Nanobody variants against small ribosomal subunit protein eS24

The target was small ribosomal subunit protein eS24 from Sulfolobus acidocaldarius.

Target sequence: MSQQIKIKVSDKVEGIVERDIQNNVANRRELYIKLFHIGSGTPSRKELVKAIASTFSTAEDLVVVKKVFTNYGSGISYARVNVYKDKDSLQKLEPQYLIGRDTGQKIKKGGKSAQKQQ

Starting nanobody sequence: QVQLVESGGGLVQAGGSLRLSCAASRYNFGRGVTAWFRRAPGKEREFVAAINGPLGFIYYADSVKGRFTISRDHAKNTVSLQMNSLRPEDTAVYYCAINEVARNPRDEEEYKYWGQGTRVTVSA

In silico complex, binder last:
């Protein structure tokens, strides 16, 4: 029986990888993750980065959370995440504002622009 | 607790091939990061190759790229290093090393558990 990759974000939040693409041209793994957070808020990007890095045995600065979408009223969110092989590949392919967002600097306010684009 | 055992070393003529294998007690190579390092006589230990089991990425030192292949055998739960086109400069003791997480798979400080090594001698 095929097993989906599970991600333990916290005691109250877990995720399941629903789509998983190994992109050897971009030197990254591209993930679409369903997050269950009933009874707690949407997990922070920092919490996601930490959990994903731990799950894939890699460094947090190689994980980029592209977007997080929340299905209102359900306790379910979806995250699009890239996990890179190395820092050079990440820096060539990711916009600077996403890199800064994960470090807490140069972050655009909230997630408004991402959700407006949806 | 975790014990690593390397095998497959020996004496080989230049241009020849060897296959090293790393087996472990109570450890699943599909998790964490596994690497091969080597120490030539009189030199410091250097990185050879690594594989991140969960992420699926493979890393090589420039000096071995194209000649060596690291692979994981899921059924046997081993990690192997296929060494082709061997040169006298490849003479060293080869070590298998693991950790549950490696931020920089090329850095030996990232690895928590080490085998005792297997000797490879490449004659001219």
């Amino acid at each position: 029986m095929s097993q989906q990759i599970k991600i333990k974000v916290s005691d109250k939040v877990e995720g399941i990888v629903e789509r998983d693409i190994q992109n050897n041209v971009a030197n990254r793994r591209e993930l679409y993750i369903k997050l269950f957070h009933i009874g707690s808020g949407t997990p922070s990007r920092k919490e996601l980065v930490k959990a994903i890095a731990s799950t894939f045995s890699t460094a947090e600065d190689l994980v980029v959370v592209k977007k997080v979408f929340t299905n209102y009223g359900s306790g379910i969110s979806y995250a699009r995440v890239n996990v890179y092989k190395d820092k050079d590949s990440l820096q060539k392919l990711e916009p600077q504002y996403l890199i800064g967002r994960d470090t807490g600097q140069k972050i655009k306010k909230g997630g408004k622009s991402a959700q407006k684009q949806q | 607790q975790v014990q690593l055992v390397e095998s497959g070393g020996g004496l080989v003529q230049a241009g020849g091939s060897l296959r090293l294998s790393c087996a472990a007690s109570r450890y699943n190579f599909g998790r964490g990061v596994t690497a091969w390092f080597r120490r030539a006589p009189g030199k410091e230990r250097e990185f050879v190759a690594a594989i991140n089991g969960p992420l699926g990425f493979i890393y090589y030192a420039d000096s071995v790229k194209g000649r060596f292949t690291i692979s994981r055998d899921h059924a046997k739960n081993t990690v192997s290093l296929q060494m082709n086109s061997l040169r006298p400069e490849d003479t060293a003791v080869y070590y298998c090393a693991i950790n549950e997480v490696a931020r920089n798979p090329r850095d030996e400080e990232e690895y928590k558990y080490w085998g005792q090594g297997t000797r490879v001698t490449v004659s001219a």

Nothing was measured at the bench: all structures and all changes in binding are a model's predictions.

The first design carried V101I in the binder's CDR3, and its predicted affinity was essentially unchanged. Valine lay against the target loop residues S57 and T58, and isoleucine, longer by one carbon, met the same partners. Binder F57 added a contact with target Y84, to no evident benefit. The starting sequence remained the incumbent, the best design so far and the parent of the next.

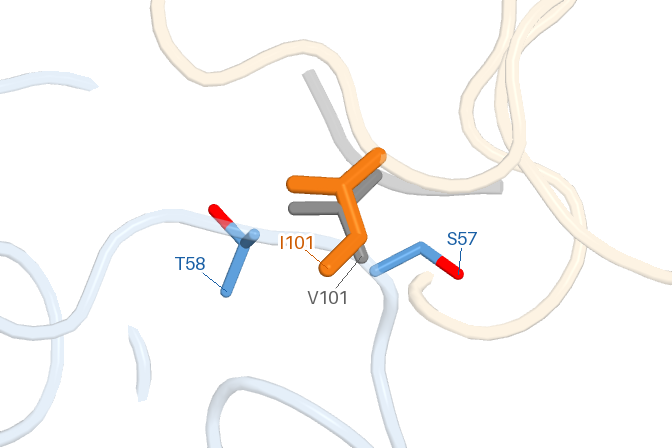
V101I beside target S57 and T58, with the old side chain in gray, the new one in orange and target residues in blue. The close-ups each come from a single predicted structure, whose polar contacts are dashed; only those that persist from model to model count as bonds in the text.

F57Q, in CDR2, made predicted affinity far lower. The phenylalanine had rested against target N27, R28 and K85, whereas with glutamine the binder could not be placed reliably. An aromatic ring can cover the long hydrocarbon stems of arginine and lysine, and a flexible, polar amide was probably a poor substitute. The mutation was dropped.

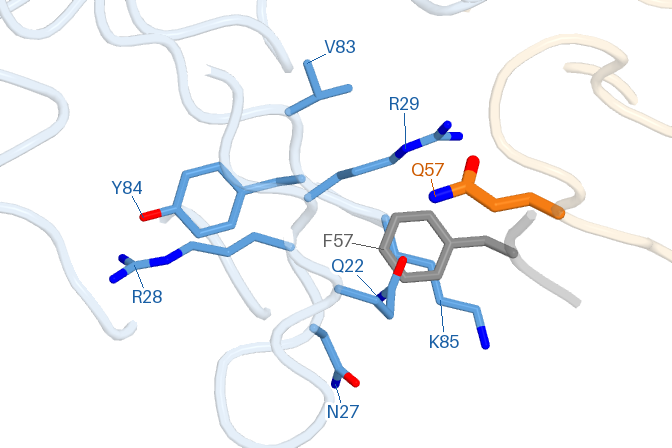
F57Q with target Q22, N27, R28, R29, V83, Y84 and K85.

The double mutation I58P/V101I gave slightly higher predicted affinity and became the incumbent. In CDR2, proline kept the backbone hydrogen bond that isoleucine had made to target K85. In CDR3, I101 touched target S57 but, in this model, not T58. Since V101I alone had been neutral, the proline was the likelier source of the gain, perhaps because its ring restricted the backbone to a shape suited to binding.

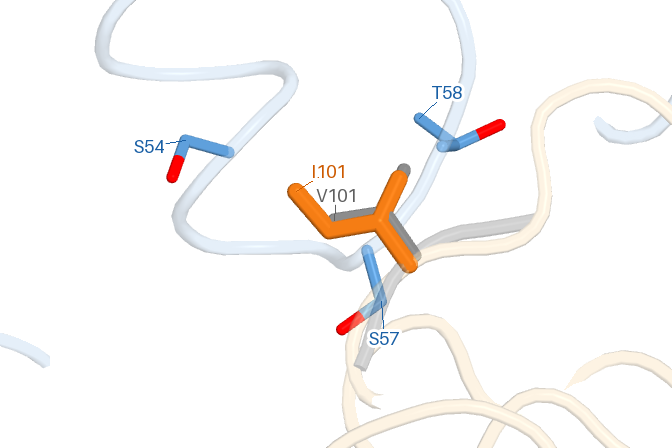
The V101I mutation of I58P/V101I, with target S54, S57 and T58.

With Y59W in CDR2, predicted affinity was lower. Tyrosine had both leaned on target K85 and donated a hydrogen bond to its backbone. Tryptophan preserved the packing but, lacking the hydroxyl, lost the bond, which plausibly explained the decline. Nearby, a backbone hydrogen bond to target Q22 passed from binder G56 to L55, and L55 also reached target T58. Tyrosine was retained.

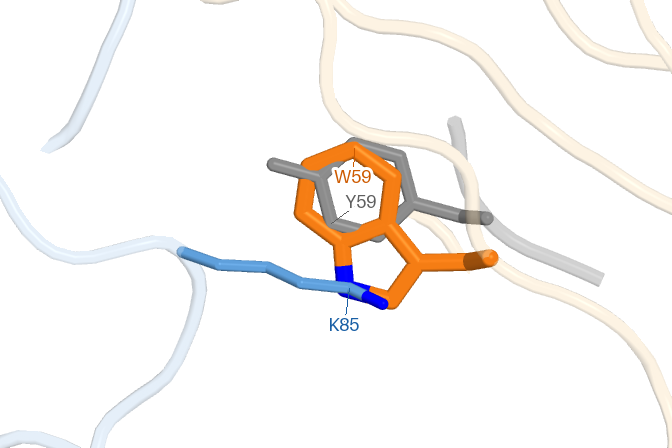
Y59W next to target K85.

The next design, F57S, came out far lower in predicted affinity. In the incumbent, the ring spanned the target strand residues Q22, N27 and R28 and the loop residue K85. The serine variant had no trustworthy binding pose, so its contacts could not be read, but so small and polar a side chain presumably left that surface uncovered. The incumbent stood.

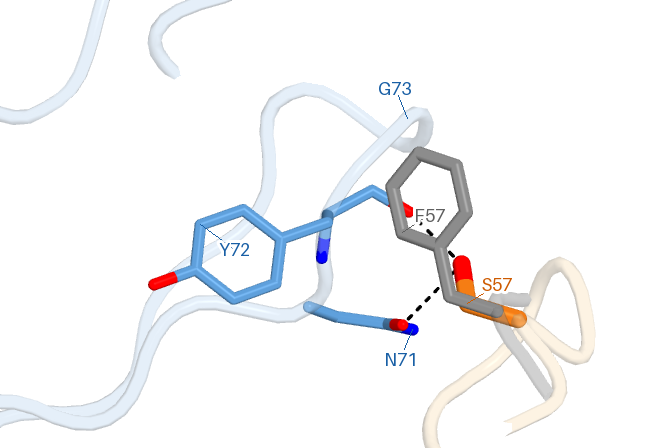
F57S, with the old binder superimposed on the new pose and target N71, Y72 and G73 drawn.

L55T/E100L changed CDR2 and CDR3 together and lowered predicted affinity. Threonine at binder position 55 kept the backbone hydrogen bond to target R29 and the contact with target F56, but no longer reached target V83 as leucine had. Binder G56 and F57 both let go of target Q22, while F57 picked up R29. At position 100, the backbone bond to target S57 survived. Poorer hydrophobic packing at position 55 was a reasonable suspect, but neither mutation was tested alone, and neither was kept.

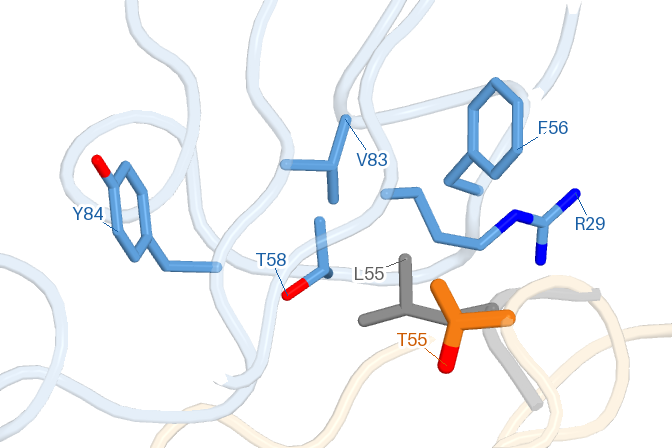
The L55T mutation of L55T/E100L, with target R29, F56, T58, V83 and Y84.

R103K, in CDR3, raised predicted affinity and joined I58P/V101I in the incumbent. Arginine and lysine both sat against the target loop residue A59, so the contacts did not account for the improvement. Lysine retains the positive charge with a smaller end group, which may have fitted more easily beside this loop.

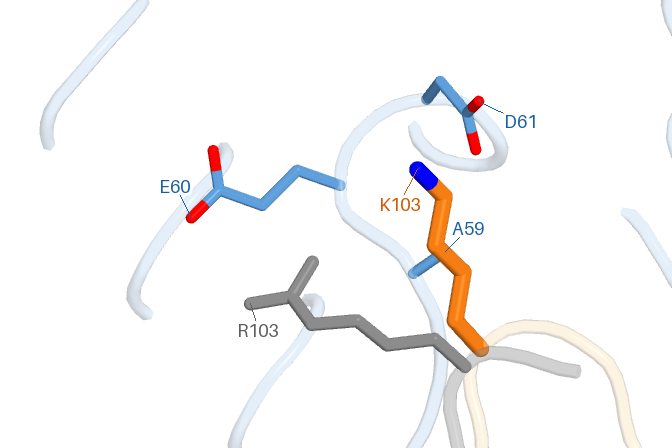
R103K with target A59, E60 and D61.

P58I restored the starting residue at that position, and predicted affinity fell. The backbone hydrogen bond to target K85 persisted, while binder F57 lost touch with target Q22 and binder L55 gained target T58. This reversion isolated the value of the proline, which stayed. Its effect seemed to be indirect, through the way it shaped CDR2 and presented the neighbouring side chains.

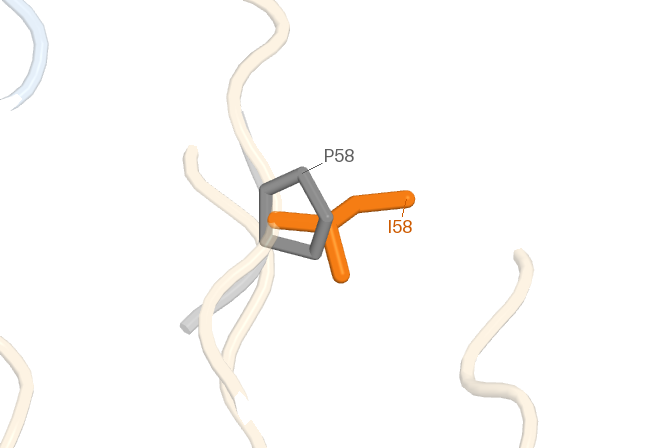
P58I, with no target residue near enough to be drawn.

For I101H, predicted affinity was lower than the incumbent's. Isoleucine had fitted against target S57 and T58, whereas histidine only grazed target S54 and S57. CDR2 contacts shifted as well: binder P54 lost target S57, and binder G56 and F57 lost target Q22, although L55 gained target T58 and F57 gained target Y84. A flat, polar ring apparently matched this loop less well than a branched aliphatic group, and isoleucine was kept.

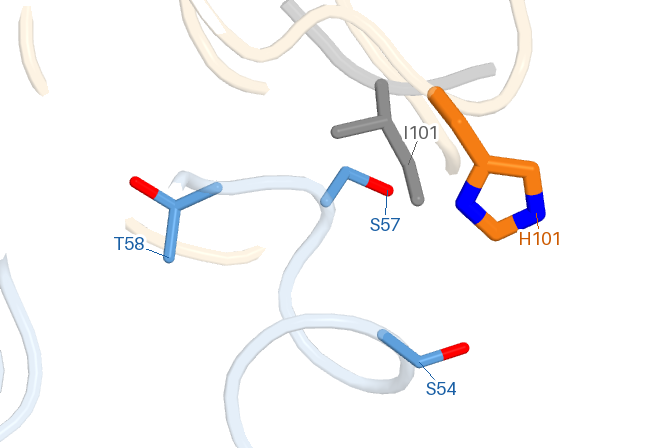
I101H with target S54, S57 and T58.

K103Y brought a large drop in predicted affinity. Tyrosine still contacted target A59, but binder I101 came away from target T58, and the backbone hydrogen bond from binder G56 to target Q22 disappeared. Both lysine and arginine are flexible and positive, so the lost charge or the stiff bulk of the ring could have been responsible. Lysine remained in place.

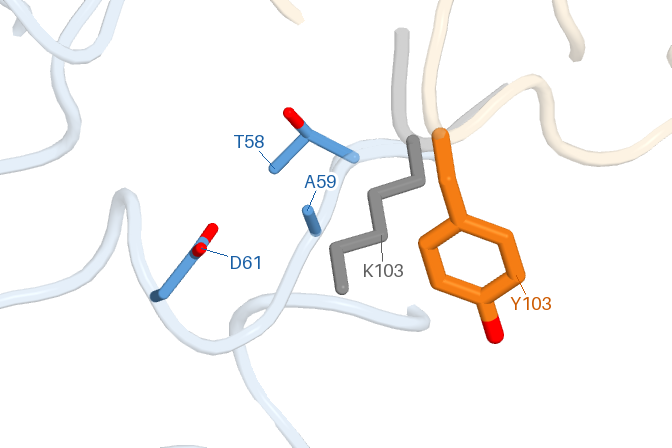
K103Y with target T58, A59 and D61.

After N52L in CDR2, predicted affinity was far lower, and the design was set aside. The asparagine side chain had hydrogen-bonded to the backbone of target F56 and S57, where a helix gives way to a loop. Leucine is similar in size but cannot make such bonds, and the model found no dependable arrangement of the complex. This suggested that N52 was a polar anchor for the binder.

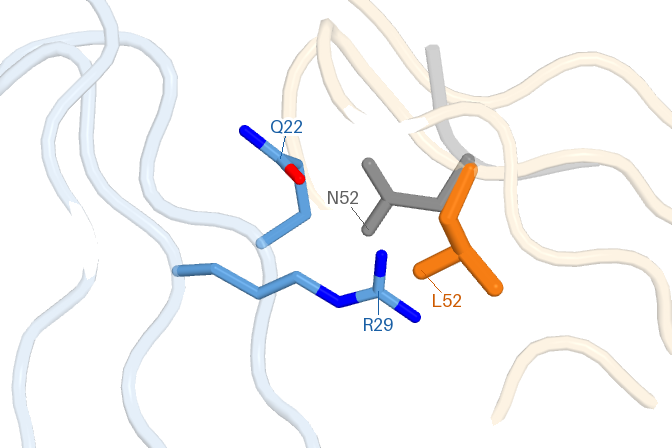
N52L, with the old binder overlaid on the new pose and target Q22 and R29 drawn.

F57W led to lower predicted affinity. Tryptophan held on to target R28 and K85 but traded Q22 and N27 for R29, V83 and Y84. Meanwhile the backbone hydrogen bonds from binder P54 to target R29 and from binder G56 to target Q22 were lost. Unlike glutamine and serine, the larger aromatic still supported a defined pose, but it seemed to fit only by disturbing the surrounding loop. Phenylalanine was carried forward.

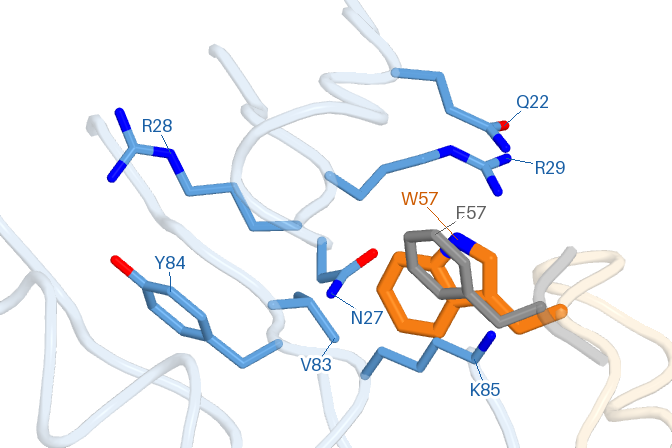
F57W among target Q22, N27, R28, R29, V83, Y84 and K85.

P58L probably lowered predicted affinity, though the result was uncertain. Leucine made the same backbone hydrogen bond to target K85, and the contacts offered no explanation. The direction agreed with the isoleucine reversion and with the idea that backbone restraint mattered more here than hydrophobic bulk. The incumbent kept its proline.

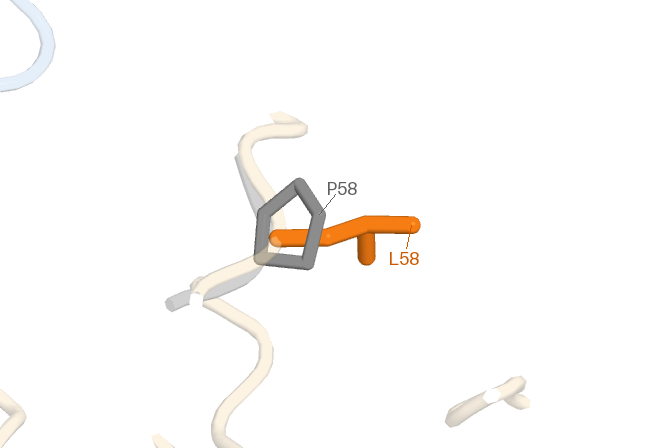
P58L, with no target residue within drawing distance.

E100R reversed a charge in CDR3, and predicted affinity was higher. Glutamate had engaged the target only through a backbone hydrogen bond to S57. Arginine kept that bond and used its long side chain to donate another to the target helix residue S54. The added bond may have helped, as may the change in charge, and this design could not separate the two. It became the incumbent.

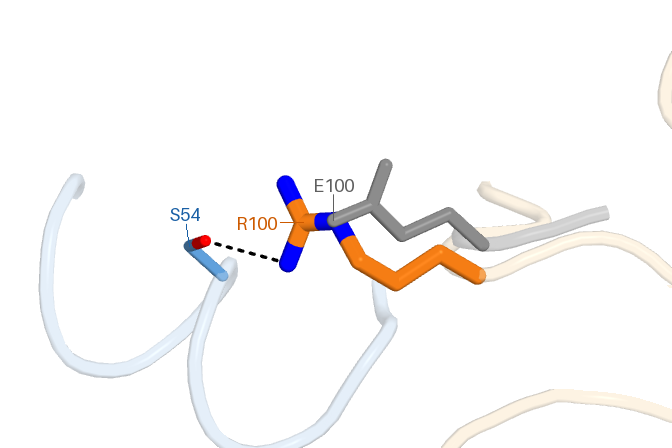
E100R beside target S54.

G32T/N52I, spanning CDR1 and CDR2, had far lower predicted affinity and was not adopted. In the incumbent, binder G32 only brushed target S57, while N52 bonded to the backbone of target F56 and S57. The double mutant could not be positioned with any certainty. Its resemblance to N52L pointed to the loss of the asparagine's hydrogen bonds, although a contribution from the threonine could not be excluded.

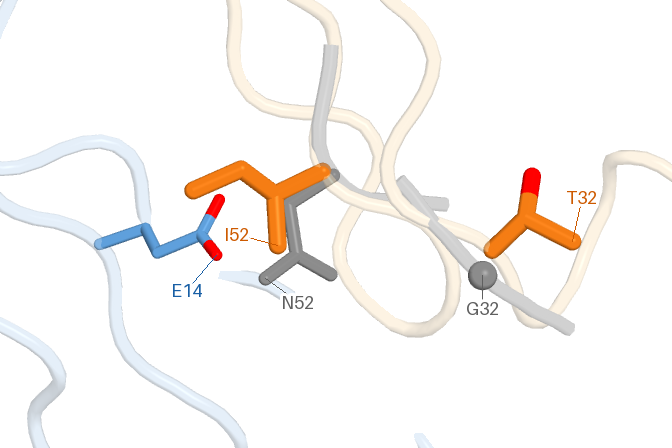
G32T/N52I, with the old binder superimposed on the new pose and target E14 drawn.

G32Q left predicted affinity about where it was, and the incumbent did not change. Glycine's marginal contact with target S57 gave way to a glutamine with no consistent partner, suggesting that this CDR1 position contributed little. Binder R100 lost its hydrogen bond to target S54, and binder I101 its contact with target T58. The absence of a clear penalty was a reason not to credit the benefit of arginine wholly to that bond.

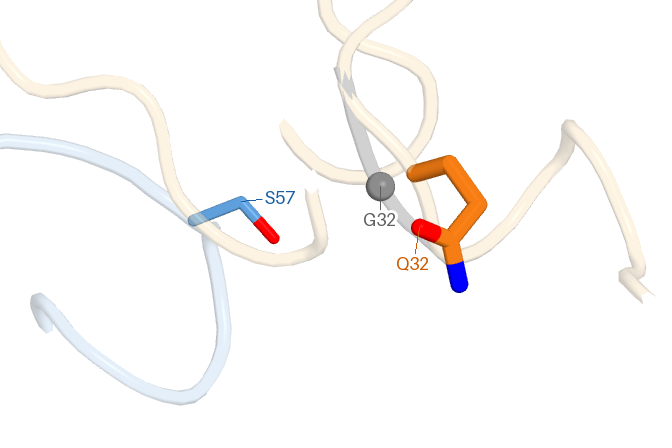
G32Q with target S57.

With I101T, predicted affinity was probably lower. Threonine is branched like isoleucine, but shorter and more polar. It still met target S57 and T58, yet lost the contact with target S54 that isoleucine made in this incumbent, and binder R100 also lost its bond to S54. Taken with the valine and histidine variants, this hinted at a preference for a branched, nonpolar side chain. Isoleucine stayed.

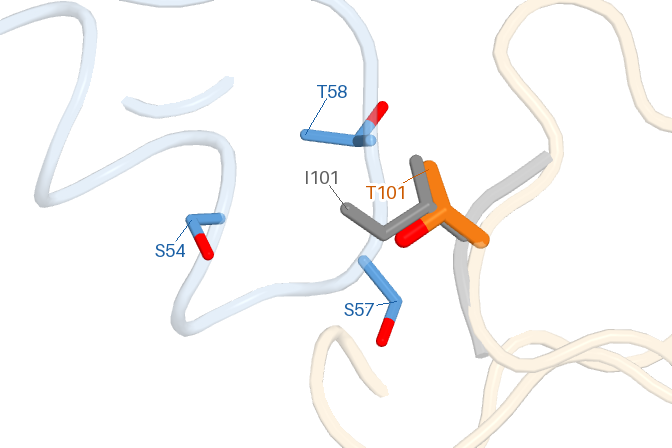
I101T with target S54, S57 and T58.

P54Q, in CDR2, reduced predicted affinity and was discarded. Glutamine reproduced the proline's backbone hydrogen bond to target R29 and its packing against target F56 and S57. The differences appeared in CDR3, where binder R100 exchanged its bond to the target S54 side chain for bonds to the S54 backbone and to S57, and binder A102 lost its main-chain bond with target S57. The local contacts did not explain the decline, but a more flexible CDR2 may have altered how the whole binder sat.

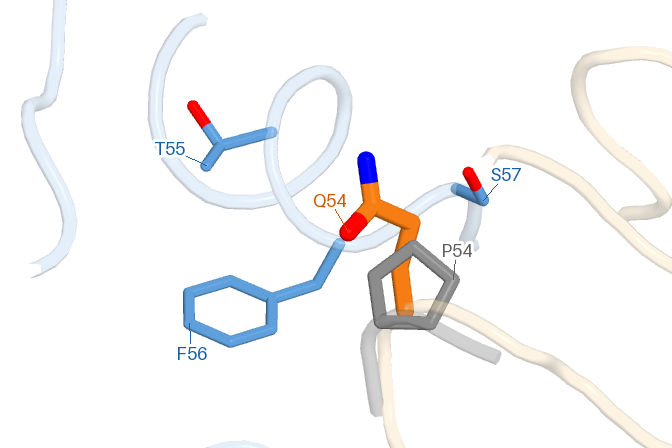
P54Q with target T55, F56 and S57.

The best design overall carried I58P/E100R/V101I/R103K. Its predicted affinity was far higher than that of the starting nanobody, and its interface was modelled with confidence.

Final sequence: QVQLVESGGGLVQAGGSLRLSCAASRYNFGRGVTAWFRRAPGKEREFVAAINGPLGFPYYADSVKGRFTISRDHAKNTVSLQMNSLRPEDTAVYYCAINRIAKNPRDEEEYKYWGQGTRVTVSA

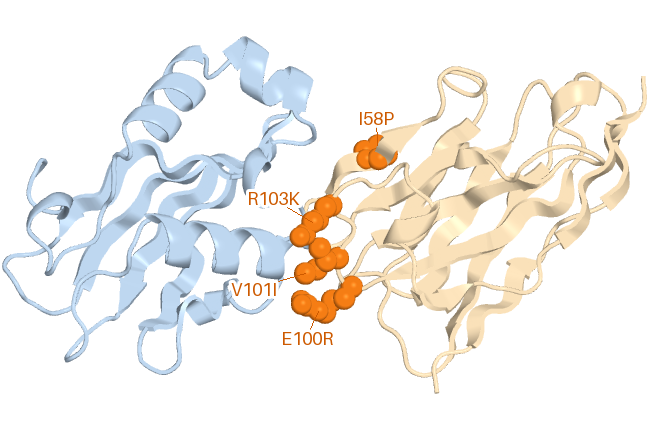
The whole final complex, with the target in pale blue, the binder in pale orange and the side chains of I58P/E100R/V101I/R103K as orange spheres.

Taken together, the predictions favored a binder that held this target through CDR2 and CDR3. In CDR2, they called most strongly for asparagine at 52, to hydrogen-bond to the backbone of target F56 and S57, and phenylalanine at 57, to cover target Q22, N27, R28 and K85. They also favored tyrosine at 59, to pack against and bond to target K85, and prolines at 54 and 58, probably to steady a loop whose backbone bonded to target Q22, R29 and K85. Leucine at 55 supplied hydrophobic contact with target F56 and V83, though it was tested only in a double mutant.

In CDR3, the backbone of binder residues 100 and 102 bonded to target S57. Around those bonds, the predictions preferred arginine over glutamate at 100, near target S54, isoleucine or valine at 101, against target S57 and T58, and lysine at 103, beside target A59. The changes to avoid on this evidence were aliphatic residues at 52, polar or oversized residues at 57, replacement of either proline, tryptophan at 59, histidine and probably threonine at 101, and tyrosine at 103.